Mutating a nanobody against a bacterial PII-like signaling protein

A glutamate on one of the target's helices lies amid aromatic and polar side chains of the starting nanobody. The target is a bacterial PII-like signaling protein. All structures and binding changes here are computed by a predictive model, and none is measured.

Target sequence: MRVQGKGKLIKIYISESHKYKSKPLHHVIVERAKKEDMAGITVYRGIEGFGMDHHIHSTHILTLSDDLPLVLEIVDAAEKIDHFLCCLDELMKEGLVMIVDDVNIIKYLK

Starting nanobody: QVQLQESGGGLVQAGGSLRLSCAASGSISDARGVGWYRQAPGKQREFVAISGKEAPTYAGSVKGRFTISRDNAKNTVYLQMNSLEPEDTAVYYCNVVIDVLSYWGQGTQVTVSA

Co-folded model of the target and the binder:
């Protein structure tokens, strides 16, 4: 069985070094999405990129924990996404959030 | 599908209270969010309150004055509005999210006179 609705997609661009109250920011965001009963969240690790600091971050650095880009992705009903954006305002000090409106969502149910 | 019907709106003087109800035609116990929105004439619809599994969240303009609650046994969502101000005048809409589906009521008018 499947259901279809309209919603939003967000992508959250941060780095591995970003923290919230001394915890990795991406973990905090994932836990917050779970607490808010979001439909789901996926974290992707980039192998190379740069952001506002204009420094290229890459897995090619031999000796240190790389400050690699992370992208967190959420697809959900628009009202859930809009609420979660308010939650992100409490957590994010820097980074980029891309919002895509009018996303068609198909969810398959057992 | 789930149908929502708001009630409890009306005319009230500033400083007064109203309790809005939203009756659902089906179970809302599995809802991933229940909420209230409002739309004043000539303005875009705005968020008022949302409740999920965690503590409710309120818009800054209503925090401390409004309380959202629900009764899953009655499939009903409530909005207790205290200390009403003329700027609270709007049509209030109930919203329920089940899975990825968003359900809306037709709204109930709240008018707060000075």
């Amino acid at each position: 069985m499947r259901v279809q609705g309209k919603g939003k997609l967000i992508k959250i661009y941060i780095s591995e070094s970003h923290k919230y109250k001394s915890k990795p920011l991406h973990h905090v965001i994932v836990e917050r999405a779970k607490k808010e009963d979001m439909a789901g969240i996926t974290v992707y690790r980039g192998i190379e990129g740069f952001g506002m600091d204009h420094h290229i971050h890459s897995t090619h650095i031999l000796t240190l924990s790389d400050d690699l880009p992370l992208v967190l992705e959420i697809v959900d009903a628009a009202e859930k996404i809009d609420h979660f954006l308010c939650c992100l305002d409490e957590l994010m000090k820097e980074g980029l959030v891309m919002i895509v409106d009018d996303v068609n969502i198909i969810k398959y149910l057992k | 599908q789930v149908q929502l019907q708001e009630s409890g709106g009306g005319l009230v003087q500033a400083g007064g209270s109203l309790r809005l109800s939203c009756a659902a035609s089906g179970s809302i116990s599995d809802a991933r969010g229940v909420g209230w929105y409002r739309q004043a004439p000539g303005k875009q619809r705005e968020f008022v309150a949302i409740s999920g599994k965690e503590a409710p969240t309120y818009a800054g303009s209503v925090k401390g004055r409004f309380t959202i609650s629900r009764d899953n046994a009655k499939n009903t969502v409530y909005l207790q509005m205290n200390s009403l101000e003329p700027e609270d005048t709007a049509v209030y809409y109930c919203n329920v999210v089940i899975d990825v589906l968003s359900y809306w009521g037709q709204g109930t008018q709240v008018t707060v006179s000075a």

Numbering is sequential along each chain and follows no antibody scheme. The glutamate is target Glu79, which accepts a hydrogen bond from binder Ser102 and lies against binder Tyr37, Asn95 and Trp104. Each mutant is made from, and compared with, the working design, meaning the best sequence so far.

V100W enlarges a CDR3 valine that rests on target strand residues Ile105 and Lys107. The predicted effect on binding is null. Tryptophan keeps both contacts and adds target Ala39, Val75 and Asp76, so touching more of the target need not help.

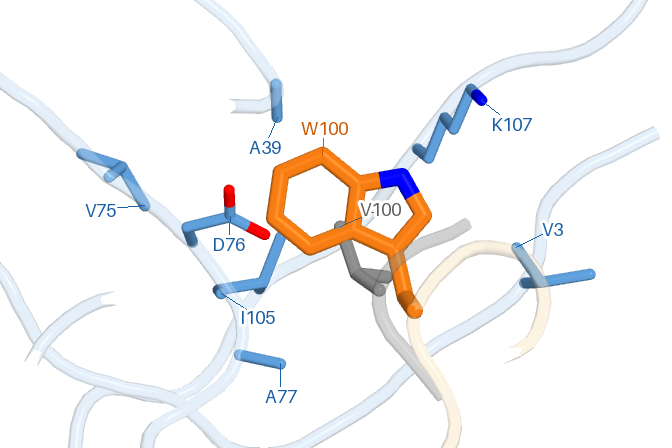
V100W is shown near target Ile105 and Lys107, with the old side chain gray, the new one orange and target residues blue. Throughout, dashed lines are the polar contacts of just the one model drawn; a bond that most other predictions lack is treated as absent in the text.

R32Q/G33Q/L101F alters CDR1 and CDR3. Binder Arg32 forms a salt bridge with target Asp76 and hydrogen bonds with Asp37 and Lys80. Binder Gly33 grazes target Lys80, while Leu101 grazes target Gln4 and Gly5. This sequence is predicted to bind about as tightly as before. Gln32 loses the bridge and hydrogen bonds, Gln33 bonds to the target's Glu79 backbone, and Phe101 covers target Val3, Gln4 and Gly5. Gains and losses may cancel.

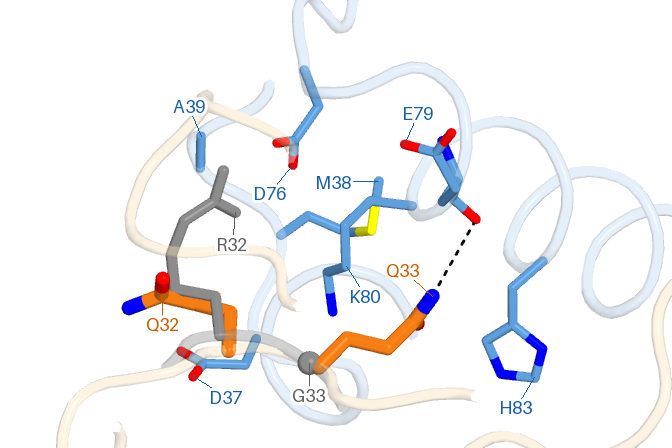
R32Q/G33Q is shown with target Asp37, Asp76, Glu79 and Lys80.

G33L adds a side chain where the CDR1 glycine only brushes target Lys80. The modelled hold is neither tighter nor looser. Leucine settles against Lys80, but binder Arg32, Tyr37 and Val97 lose packing against target Asp37, Glu79 and Lys80, respectively, which suggests an even trade.

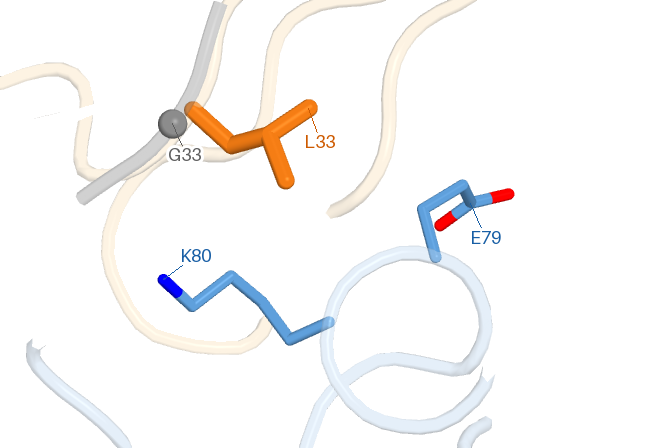
G33L is shown with target Glu79 and Lys80.

K53Y replaces a CDR2 lysine that forms a salt bridge with target loop residue Asp37. With it, the binder is expected to grip about the same. Tyrosine merely skims target Lys35, so the lost bridge probably contributed little.

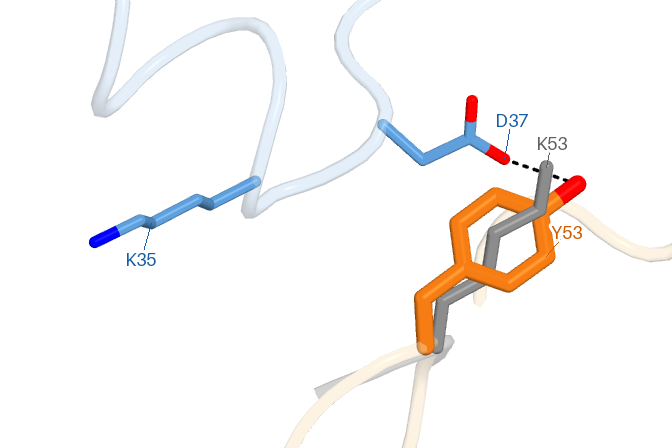
K53Y is shown with target Lys35 and Asp37.

L101F now comes alone, at the CDR3 leucine lying just within reach of target Gln4 and Gly5. Its computed effect is neutral. The ring again lies across target Val3, Gln4 and Gly5, packing that seems to be worth little.

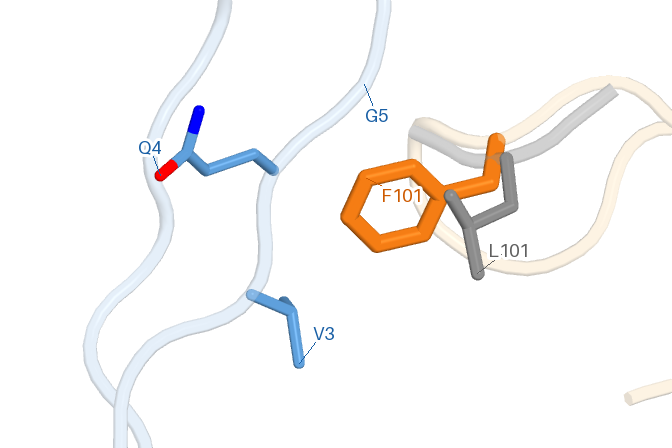
L101F is shown with target Val3, Gln4 and Gly5.

G33R/D99K/L101N changes the lightly engaged Gly33 and Leu101 along with CDR3 Asp99, the salt-bridge partner of target Lys107. This sequence is predicted to bind far more loosely, and no reliable pose emerges. New positive charges near target Lys80 and Lys107 could be repelled, although no single mutation can be blamed.

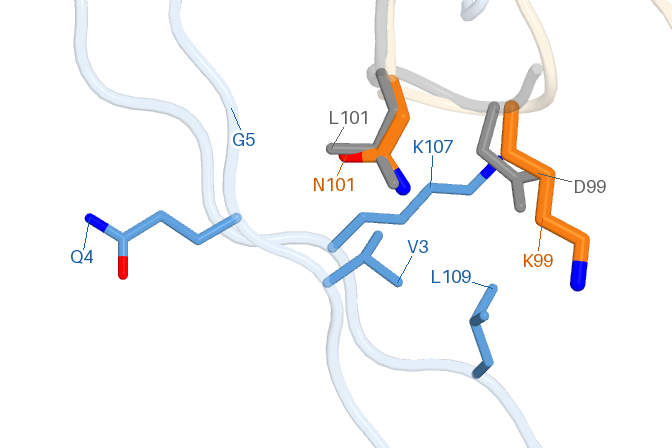
D99K/L101N is shown near target Val3, Gln4 and Lys107, with the mutant laid onto the earlier design's pose.

R32K keeps the charge of the CDR1 arginine that links target Asp76 and the Asp37 backbone. The predicted hold is looser, and the binder's placement is uncertain. Lysine lacks arginine's reach and fan of hydrogen-bond donors, which may matter here. Glutamine was tolerated earlier, but its companion mutations may have compensated.

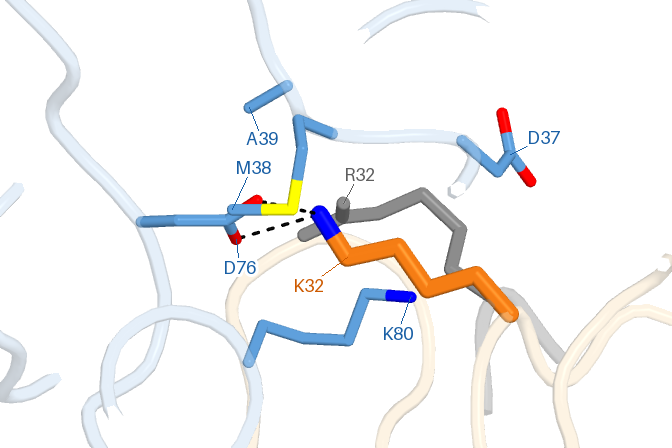
R32K is shown with target Asp37, Asp76 and Lys80.

E54A/A55S/V100I spans CDR2 and CDR3. Binder Glu54 leans on target Lys35, Ala55 has no steady partner, and Val100 meets target Ile105 and Lys107. With these mutations, the binder is predicted to grip better, and it replaces the starting sequence as the working design. Ala54 still touches Lys35, Ser55 has no lasting contact, and Ile100 additionally reaches target Val3. That hydrophobic contact is a plausible cause, though this mutant cannot separate the three mutations.

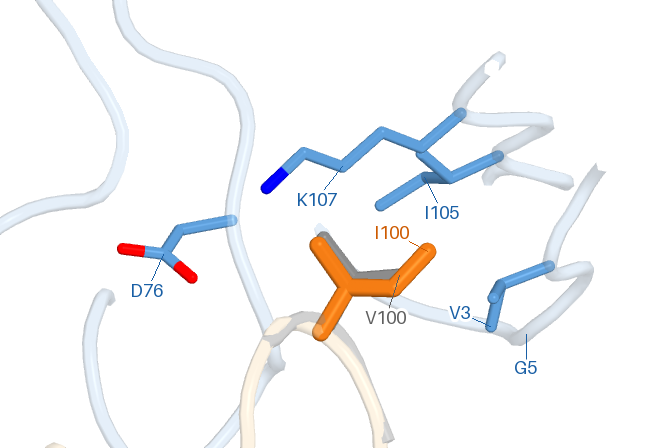
V100I is shown with target Val3, Ile105 and Lys107.

D99W removes the CDR3 aspartate paired with target Lys107. The predicted effect is unfavorable. Tryptophan lies against target Lys107 and Leu109, but that packing apparently cannot replace the attraction of opposite charges.

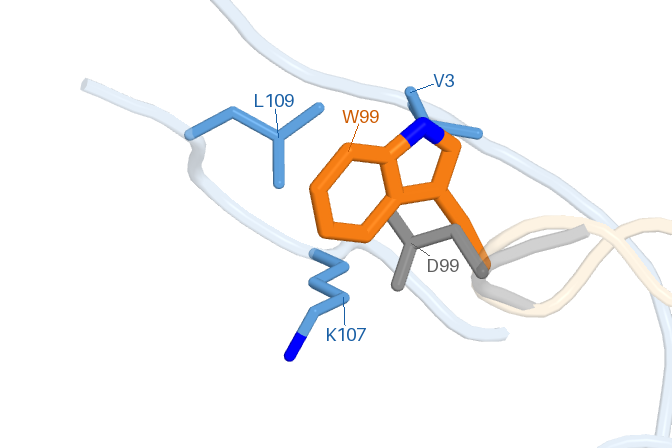
D99W is shown with target Val3, Lys107 and Leu109.

S102H puts a ring in place of the CDR3 serine that hydrogen-bonds to target Glu79. The sequence is computed to bind far more loosely. There is no dependable pose to inspect, but histidine may be too bulky here.

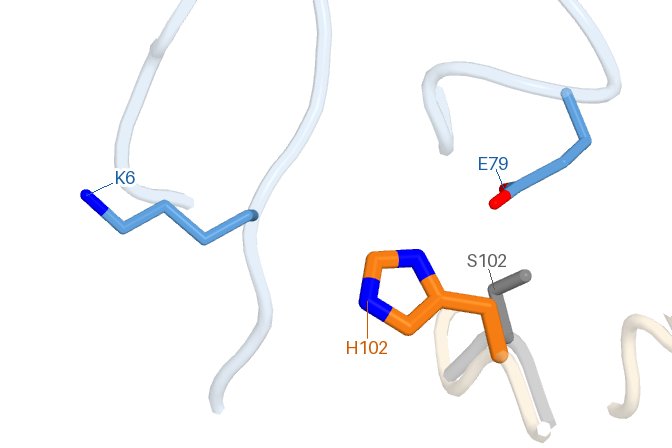
S102H is shown with target Lys6 and Glu79.

S102D swaps the same serine, and its hydroxyl bond to Glu79, for a small acid. The modelled hold is looser. Aspartate touches Glu79 without a hydrogen bond, and the neighboring negative charges probably repel.

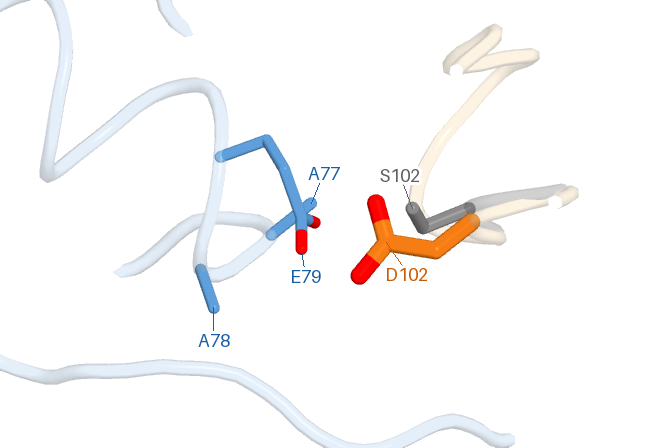
S102D is shown with target Ala77, Ala78 and Glu79.

S102Y retains a hydroxyl, the group serine offers Glu79, but mounts it on an aromatic ring. With it, the binder is expected to grip far worse, and it cannot be placed with confidence. Taken together, the substitutions suggest that this position needs a small, uncharged hydrogen-bond donor.

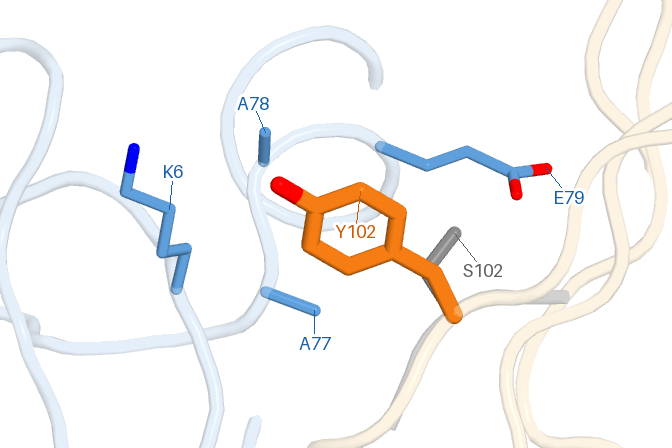
S102Y is shown with target Lys6, Ala77, Ala78 and Glu79.

V97N puts a polar group where a CDR3 valine sits against target Ala77 and Lys80. The predicted effect is null, so valine stays. Asparagine keeps the Lys80 contact, loses Ala77 and hydrogen-bonds to target Glu79. The new bond may only repay the lost packing and the cost of stripping water from an amide.

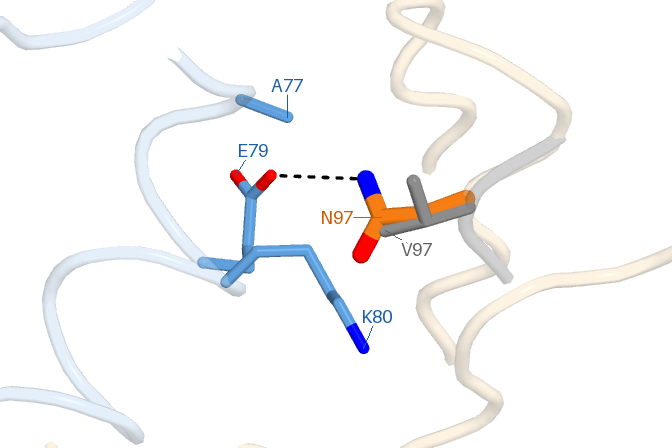
V97N is shown with target Ala77, Glu79 and Lys80.

T57S trims a methyl group from the CDR2 threonine resting on target helix residue His83. This sequence is predicted to bind more tightly and becomes the working design. Ser57 touches target Cys86. Elsewhere, binder Tyr37 gains a hydrogen bond to target Asp82, binder Ile50 packs against that aspartate, and binder Lys53 gains a backbone hydrogen bond to target Glu36. The smaller side chain may let this face of the nanobody settle closer.

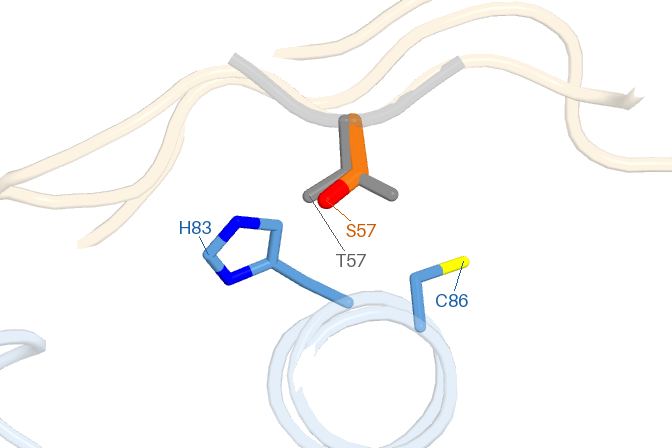
T57S is shown with target His83 and Cys86, with the old binder laid onto the new pose.

I100V restores the original valine where isoleucine touches target Val3, Ile105 and Lys107. The computed hold is looser, so isoleucine stays. Valine loses the Val3 contact. This reversal isolates a benefit of Ile100, probably its fit against Val3, which tryptophan at this position also missed.

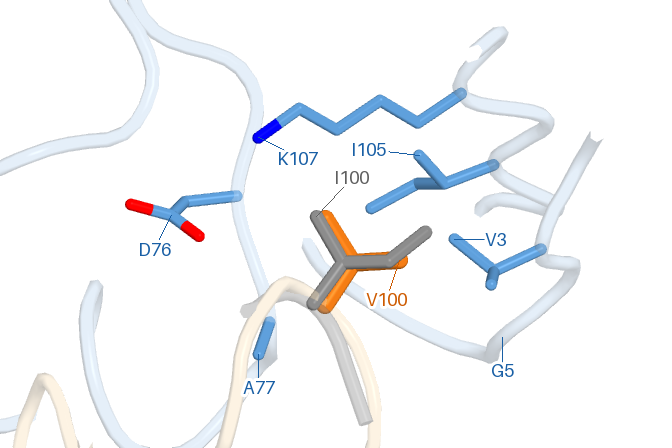
I100V is shown with target Val3, Ile105 and Lys107.

P56I replaces a CDR2 proline in glancing contact with target His83. With it, the binder is predicted to grip better, and the mutation is kept. Isoleucine also hardly touches His83, so its own contacts do not explain the gain. Binder Ser55 now bonds to His83 through its side chain instead of its backbone, perhaps because removing proline lets the loop adjust.

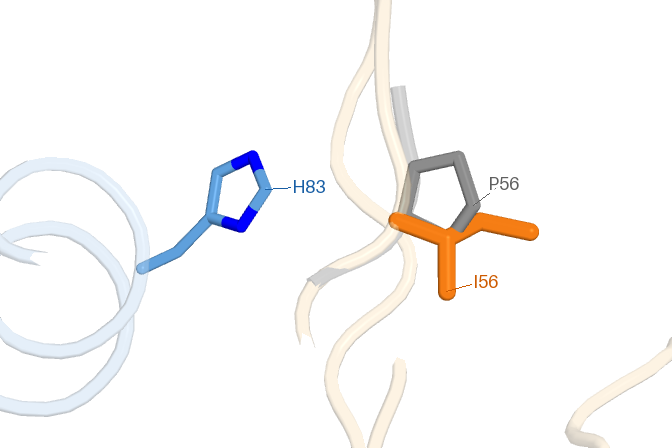
P56I is shown with target His83.

The best design overall carries E54A/A55S/P56I/T57S/V100I and is predicted to bind far better than the starting nanobody, with a confidently modelled interface.

Final nanobody: QVQLQESGGGLVQAGGSLRLSCAASGSISDARGVGWYRQAPGKQREFVAISGKASISYAGSVKGRFTISRDNAKNTVYLQMNSLEPEDTAVYYCNVVIDILSYWGQGTQVTVSA

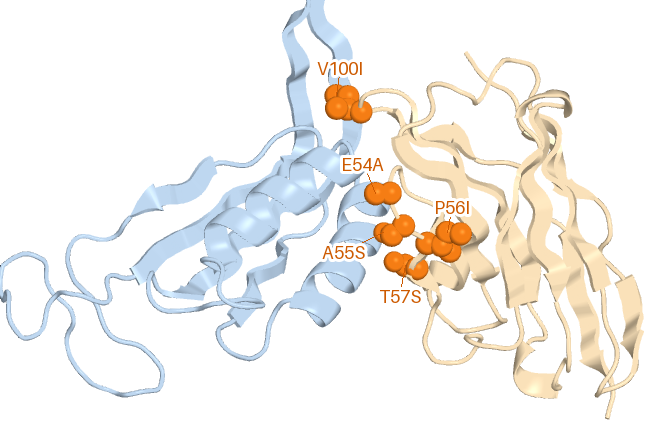
The final complex is shown with the target pale blue, the binder pale orange and side chains that differ from the start as orange spheres.

Against this target, the predictions favor keeping the binder's polar anchors: Arg32 against target Asp76 and the Asp37 backbone, Asp99 against target Lys107, and a small Ser102 donating a hydrogen bond to target Glu79. At binder position 100 they favor isoleucine, which spans target Val3, Ile105 and Lys107. In CDR2 they favor serine at 57 and isoleucine over proline at 56, in a loop where Ser55 and Ser57 both end up hydrogen-bonded to target His83.

They disfavor rings or negative charge at binder position 102, lysine at 32, and giving up the acid at 99. Extra aromatic bulk at 53, 100 or 101 brings no predicted gain, so a side chain that fits its partners appears to count for more than a large one.